Target, a YbjN domain-containing protein from Thermus: MLSMQKVVQDLSAFVKSQGWTIRLQKVDEDGDGIVAFSPKDGFNLTLMVSPEQDGLFFYILGGAYSSKEFAGLSLEALALAVTSKIKAAKCFTDNDGDLHFRIEGFTHDPATLPPILPRLVKVLDDATDIAAAFRLFRGLLGR

Starting binder, a nanobody (VHH): QVQLVESGGGLVQPGRSLRLSCAASGYTISYGYLAWYRQAPGKQRELVASIFPRGSTEYADSVKGRFTISRDNGKNTVYLQMNSLKPEDTAVYYCNVNGSEYWGQGTQVTVSS

Folding the sequences together gives this model.
């Protein structure tokens, strides 16, 4: 039987072993789990895990980037371009027009998730750098 | 960046009701663990109610049966319906997403005869 308390406990222990800060860990009555953590100051991530019939579904995301930071660009075109250039992550816009990055996946063995977490964190960190580069490029052009 | 704006507080008599709202931007609340906390003067901030993405809820024992957390994903807004208010519910109420360290100003609820 998959114990979501154990899954979340193991994920949290792995996060701590990386020197990353835990902000919150919880499991609800349906077995949905959250580990909110910060690999570094100002870089806040949320890992959600849910039991599936044959394993685990997870998603991991950070905050959104305001549409104001990309004025003059097609955010849909940017999202598509970024999605085409990064591994594993989706880039999309929300109803407010803000830009998001999210990684989603399935595994039939929850023990496989902690070892890949540093790679997933790096993907999201790289996506943040890509977004920051576009903002800076826009600012330089606006001079 | 995530921004949360609480509203709907006020001064009310015991037994009355209030509905608090928390408007979110920079985060799609349907993917998040959403919570209301409160902090009375001289006390630590405490969890009042929370809701997971698939709809399960948790409540502090002191508010069970009186308070209801809910959300409107279309408006990206979290609510706290507070019924049968008591003087001990007096506090500043804050909403939070995913255990964020970012806290707004909150909304003051004062229950006094």
């Amino acid at each position: 039987m998959l114990s979501m308390q154990k899954v979340v406990q193991d994920l949290s222990a792995f996060v701590k072993s990386q020197g990353w800060t835990i902000r919150l860990q919880k499991v609800d009555e349906d077995g949905d789990g959250i580990v909110a953590f910060s690999p570094k100051d100002g870089f806040n991530l949320t890992l959600m895990v849910s039991p599936e019939q044959d394993g685990l579904f997870f998603y991991i995301l950070g905050g959104a980037y305001s549409s104001k930071e990309f004025a003059g660009l097609s955010l849909e075109a940017l999202a598509l371009a970024v999605t085409s250039k990064i591994k594993a992550a989706k880039c999309f816009t929300d109803n407010d027009g803000d830009l998001h990055f999210r990684i989603e996946g399935f595994t039939h063995d929850p023990a496989t998730l902690p070892p890949i977490l540093p790679r997933l964190v790096k993907v999201l960190d790289d996506a943040t750098d890509i977004a920051a580069a576009f903002r800076l490029f826009r600012g330089l052009l606006g001079r | 960046q995530v921004q949360l704006v609480e509203s709907g507080g006020g001064l009310v008599q015991p037994g009355r009701s209030l509905r608090l709202s928390c408007a979110a931007s920079g985060y799609t609340i349907s993917y998040g663990y959403l919570a209301w906390y409160r902090q009375a003067p001289g006390k630590q901030r405490e969890l009042v109610a929370s809701i997971f993405p698939r709809g399960s809820t948790e409540y502090a024992d002191s508010v069970k049966g009186r308070f209801t957390i809910s959300r409107d994903n279309g408006k990206n807004t979290v609510y706290l319906q507070m019924n049968s208010l008591k003087p001990e519910d007096t506090a500043v109420y804050y909403c939070n997403v995913n255990g964020s360290e970012y806290w707004g100003q909150g909304t003051q609820v004062t229950v006094s005869s």

The site lay mostly on the target's strands, where hydrophobic Leu24, Ile34, Met48 and Leu61 sat among charged residues such as Lys26, Asp28, Asp32 and Arg102. The binder's CDR1 met the target around Leu61 and Arg102, CDR2 around Asp32 and Ile34, and CDR3 at Arg23 and Thr46. Numbering is sequential along each chain and follows no antibody scheme. All structures and outcomes were computed rather than measured, with changes in binding reflecting how a structure prediction model rated each variant's interface. Each step modified the parent, the best design up to that point.

The first step changed Phe52 to Tyr in CDR2 and Asn98 to Leu in CDR3, and ranked far worse. Phe52 had rested against target Lys26, Asp28, Asp32 and Ile34, while Asn98 had a hydrogen bond to target Thr46 and a backbone hydrogen bond with Arg23. A leucine side chain cannot hydrogen-bond, but the variant had no reliable pose to show which substitution mattered.

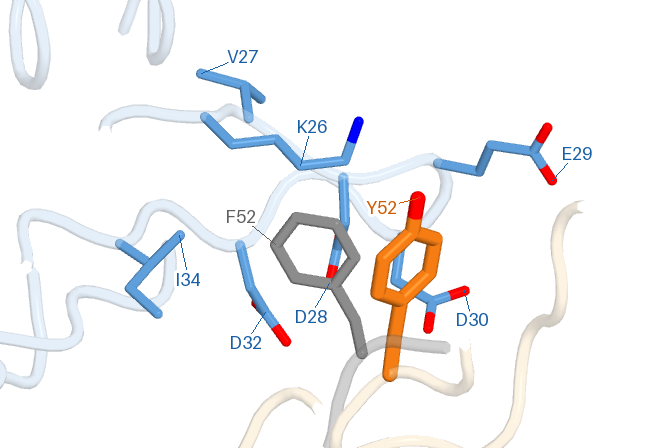
Phe52 to Tyr, with the old side chain gray, the new one orange and target residues, including Lys26, Asp28 and Ile34, blue. Each close-up shows one of several predicted models, with close polar atoms joined by dashes; the discussion ignores those that don't recur across predictions.

Tyr31 to Ala in CDR1, with Phe52 to Arg, made predicted binding far weaker. Tyr31 had leaned on target Arg102 and hydrogen-bonded to it, a reach that alanine lacks. Arginine might have complemented target Asp28 and Asp32, but it replaced a ring lying against Ile34, and the binder could not be placed with confidence.

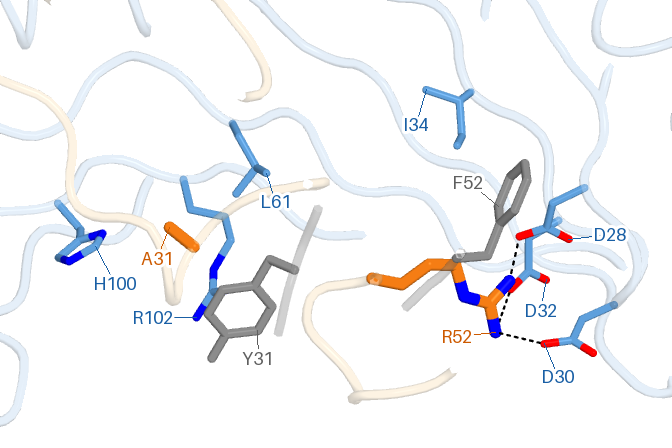
Phe52 to Arg and Tyr31 to Ala near target Asp28, Asp32, Leu61 and Arg102.

Pairing Thr28 to Tyr in CDR1 with Phe52 to Arg also ranked far worse. No dependable complex emerged. Since Thr28 had only grazed target Asp94 and His100, suspicion fell on the repeated arginine, although a bulky tyrosine could have done its own harm.

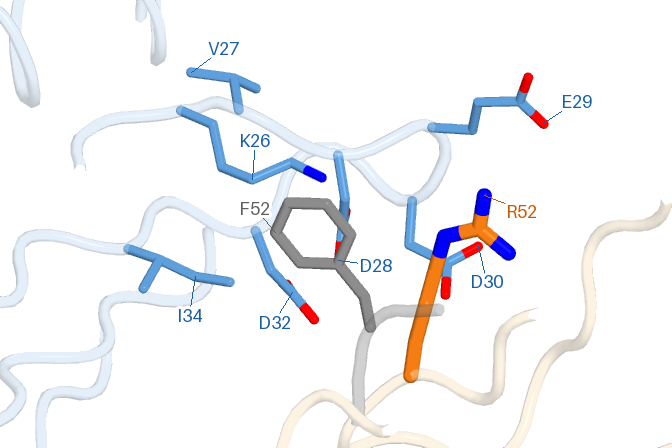
Phe52 to Arg beside target Lys26, Asp28, Asp32 and Ile34.

With Tyr33 to Gln in CDR1 and Glu58 to Leu in CDR2, predicted binding was far weaker. Tyr33 had covered target Leu24, Lys26 and Ile34, and Glu58 had formed a salt bridge with the same lysine. Removing both the ring and the countercharge may explain why the pose became uncertain.

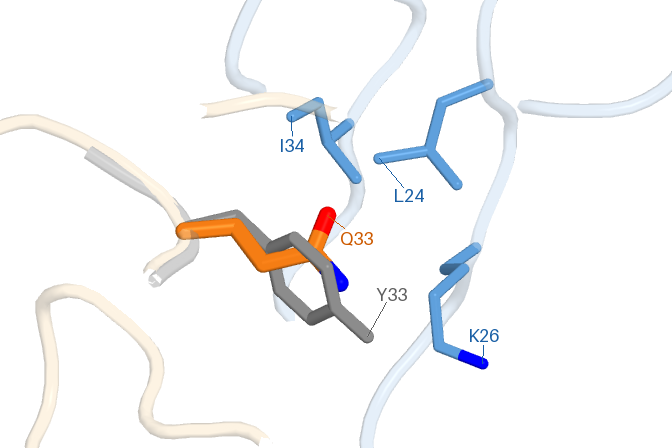
Tyr33 to Gln, laid onto the parent's pose, with target Leu24, Lys26 and Ile34.

The next step, Arg54 to Tyr in CDR2 with Asn98 to Leu, ranked far worse. Arg54 had made a salt bridge with target Asp32, which neutral tyrosine cannot do. Polar interactions were thus at stake in both loops, though the modelled placement was too doubtful to interpret.

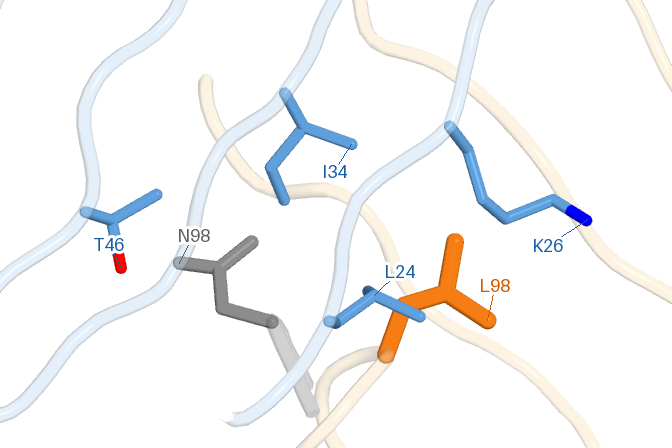
Asn98 to Leu, laid onto the parent's pose, with target Leu24, Lys26, Ile34 and Thr46.

Predicted binding was again far weaker after Pro53 to Val in CDR2 and Asn98 to Thr. Pro53 had touched target Met48 and may have stiffened its loop, while the shorter, branched threonine might not reach target Thr46 as asparagine had. No trustworthy pose was available to check either idea.

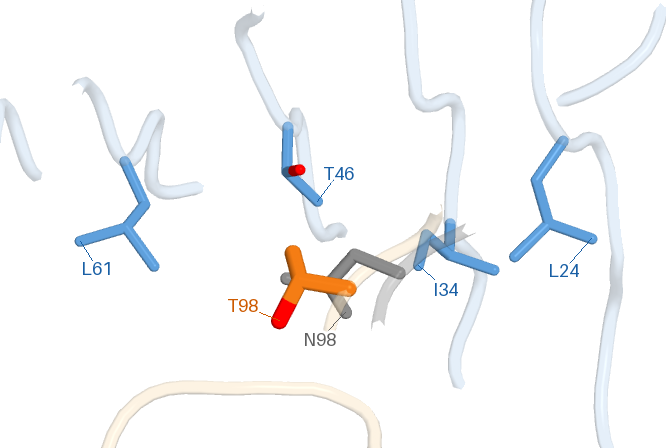
Asn98 to Thr near target Leu24, Ile34, Thr46 and Leu61.

Arg54 to Ile with Asn98 to Asp ranked far worse. The binder found no settled position. Aspartate keeps roughly the shape of asparagine and can still accept a hydrogen bond, so losing the salt bridge to target Asp32 was a plausible cause, though it was not isolated.

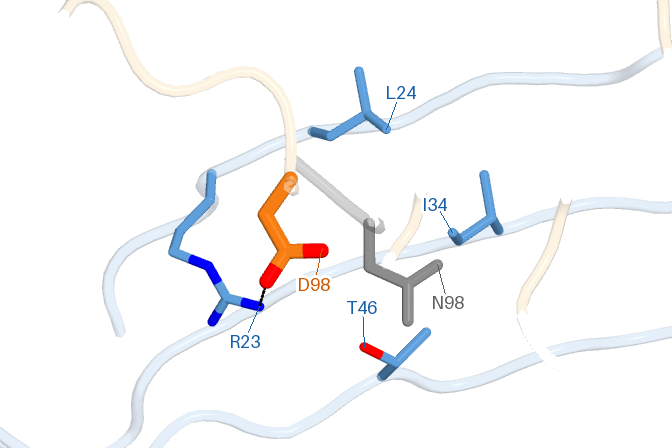
Asn98 to Asp near target Arg23, Leu24, Ile34 and Thr46.

Within CDR1, Tyr27 to Phe and Tyr31 to Glu left predicted binding about the same. Phenylalanine lay against target Leu61 as tyrosine had, suggesting that the hydroxyl was dispensable. Glu31 kept the backbone hydrogen bond with target Tyr59, touched Leu61 and engaged Arg102 through a salt bridge, apparently an even trade. The starting design remained the parent.

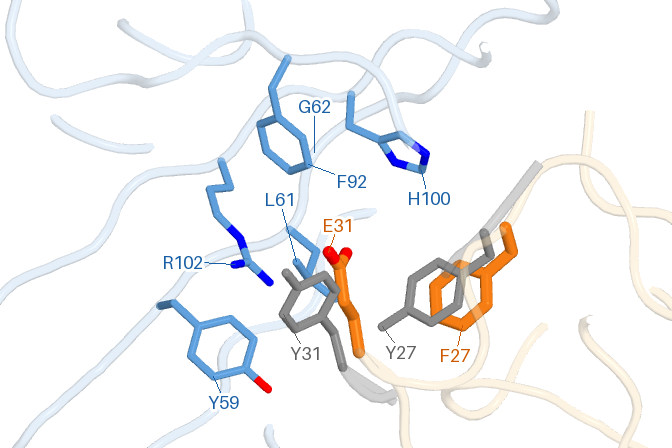
Tyr31 to Glu and Tyr27 to Phe with target Tyr59, Leu61 and Arg102.

The variant carrying Tyr27 to Met and Asn98 to Gln ranked far worse. It gave up the ring on target Leu61 and lengthened the amide side chain that had fitted against target Ile34 and Thr46. That spot may be sensitive to length, but the pose was too uncertain to tell.

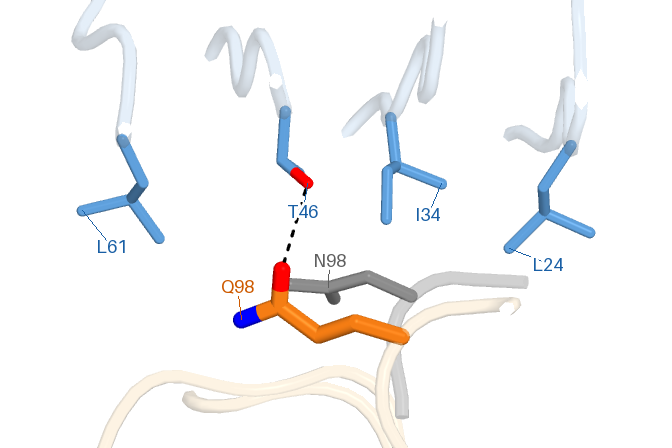
Asn98 to Gln beside target Leu24, Ile34, Thr46 and Leu61.

Gly26 to Lys and Thr28 to Ala, both in CDR1, made predicted binding stronger. Binder position 26 exchanged a backbone-to-backbone hydrogen bond with target Ala64 for a backbone hydrogen bond with target Asp98, and Ala28 only brushed target His100. These small shifts did not clearly explain the gain. Both substitutions passed into the new parent.

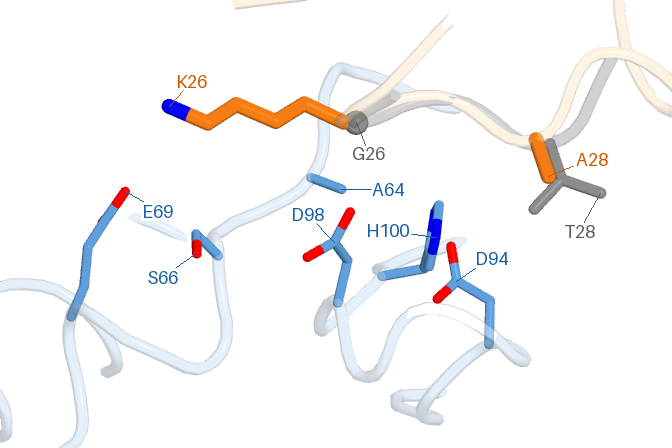
Gly26 to Lys and Thr28 to Ala near target Ala64, Glu69, Asp98 and His100.

On that parent, Tyr27 to Val with Phe52 to Trp ranked better. Tryptophan kept the phenylalanine's contacts with target Lys26, Asp28, Asp32, Gly33, Ile34 and Met48, and also reached target Val27. The binder's own Val27 lost touch with target Leu61, and binder Asn98 lost its contact with Ile34 and its hydrogen bond to Thr46. The broader ring probably outweighed those losses. Both substitutions were carried forward.

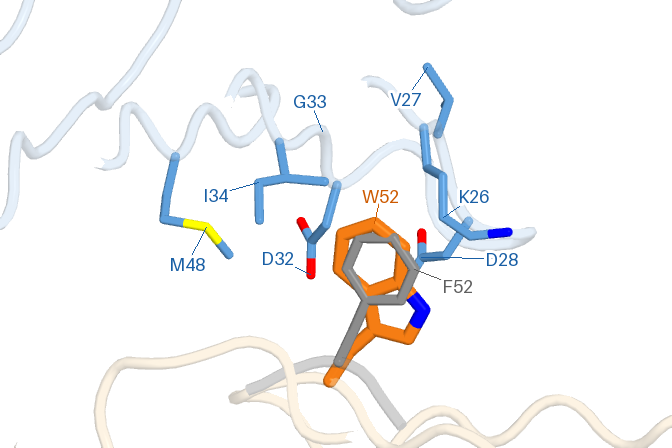
Phe52 to Trp among target Lys26, Val27, Asp28, Asp32, Ile34 and Met48.

Predicted binding was essentially unchanged by Tyr31 to Ser together with Gly99 to Ala in CDR3. Serine preserved the contacts with target Tyr59 and Leu61 and hydrogen-bonded to Arg102, where the ring had packed. Ala99 settled against target Arg23 and Leu24, which glycine had hardly reached, making a backbone hydrogen bond with Arg23. Binder Tyr33 also gained a hydrogen bond to target Lys26. The added contacts brought no net benefit, and the parent was retained.

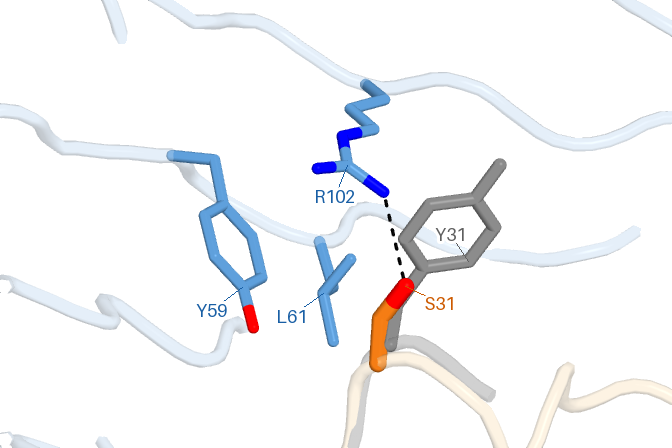
Tyr31 to Ser with target Tyr59, Leu61 and Arg102.

Tyr33 to Gln combined with Gly99 to Trp ranked far worse. No credible pose resulted. The tyrosine's packing on target Leu24, Lys26 and Ile34 may have been needed, or tryptophan may have been too large for the space beside target Arg23 and Leu24.

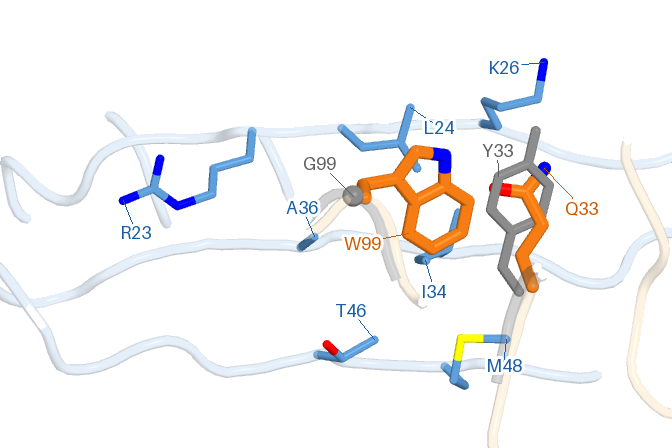
Gly99 to Trp and Tyr33 to Gln, laid onto the parent's pose, near target Arg23, Leu24, Lys26 and Ile34.

Changing Tyr33 to His and Gly99 to Lys gave far weaker predicted binding. Histidine offered a smaller, more polar ring to target Leu24 and Ile34, and lysine would have brought bulk and positive charge near target Arg23. Either could account for the unresolved placement of the binder.

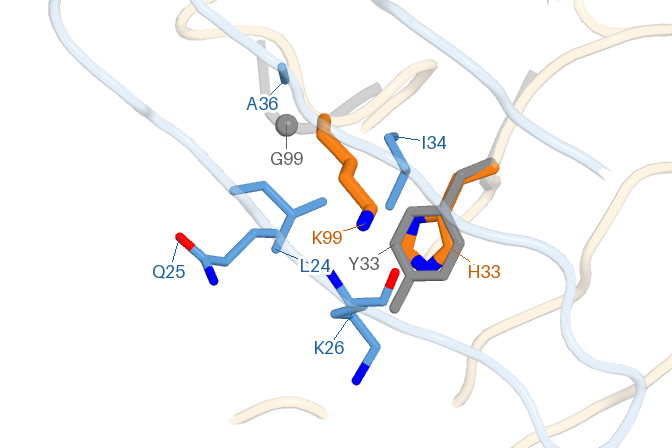
Gly99 to Lys and Tyr33 to His, laid onto the parent's pose, near target Leu24, Lys26 and Ile34.

With Val27 to Tyr and Asn98 to Asp, the binder ranked better. The restored tyrosine returned to target Leu61. Where the parent's Asn98 had merely touched target Thr46, aspartate also hydrogen-bonded to it and recovered the Ile34 contact and the backbone hydrogen bond with Arg23. Elsewhere, binder Lys26 gained a salt bridge with target Glu69, and binder Tyr31 reached target Phe92. Both substitutions were kept, and neither could be credited alone. The earlier poor result with aspartate therefore probably reflected Arg54 to Ile or the different parent.

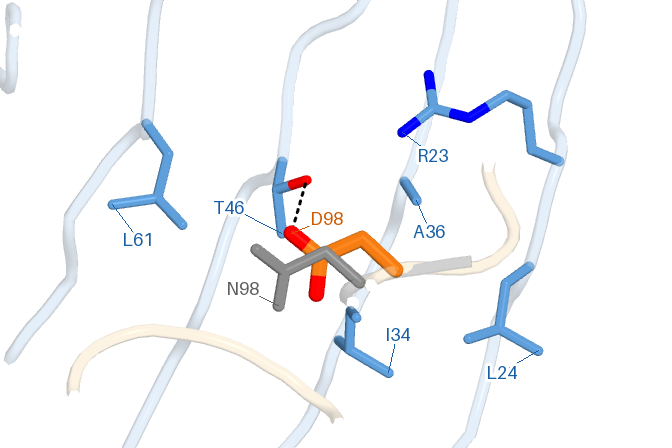
Asn98 to Asp among target Arg23, Leu24, Ile34, Ala36, Thr46 and Leu61.

This variant was the best overall and ranked far better than the start, with a confidently predicted interface. Its net substitutions were Gly26 to Lys, Thr28 to Ala, Phe52 to Trp and Asn98 to Asp.

Final binder: QVQLVESGGGLVQPGRSLRLSCAASKYAISYGYLAWYRQAPGKQRELVASIWPRGSTEYADSVKGRFTISRDNGKNTVYLQMNSLKPEDTAVYYCNVDGSEYWGQGTQVTVSS

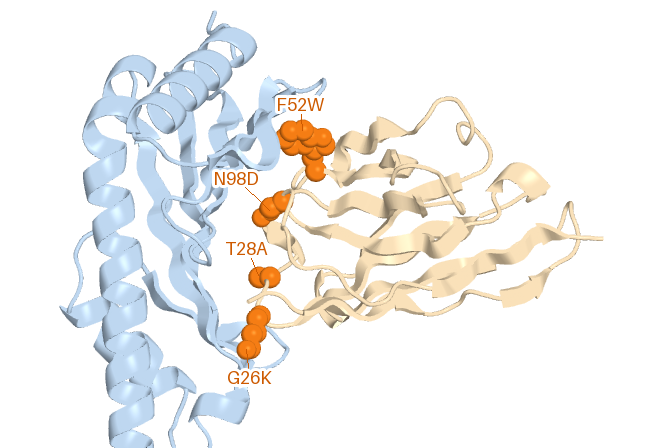
The final complex, with the target pale blue, the binder pale orange and side chains that differ from the start as orange spheres.

Overall, the predictions favored aromatic side chains lying across the target's strands: tryptophan at binder position 52 against Ile34 and Met48, and tyrosine at 33 against Leu24, Lys26 and Ile34. A ring at binder position 27 suited target Leu61, though it was not indispensable. Around these, the best design matched charges, pairing binder Arg54 with target Asp32, binder Glu58 with target Lys26, and binder Lys26 with target Glu69. Binder position 98 suited aspartate or asparagine, short hydrogen-bonding partners for target Thr46, whereas position 31 accepted tyrosine, glutamate or serine, each able to engage target Arg102.

The predictions disfavored binders with arginine at 52, with leucine, threonine or glutamine at 98, with a large residue at 99, or without Tyr33, Pro53, Arg54 or Glu58. Because substitutions always came in pairs, each of these preferences remained an inference.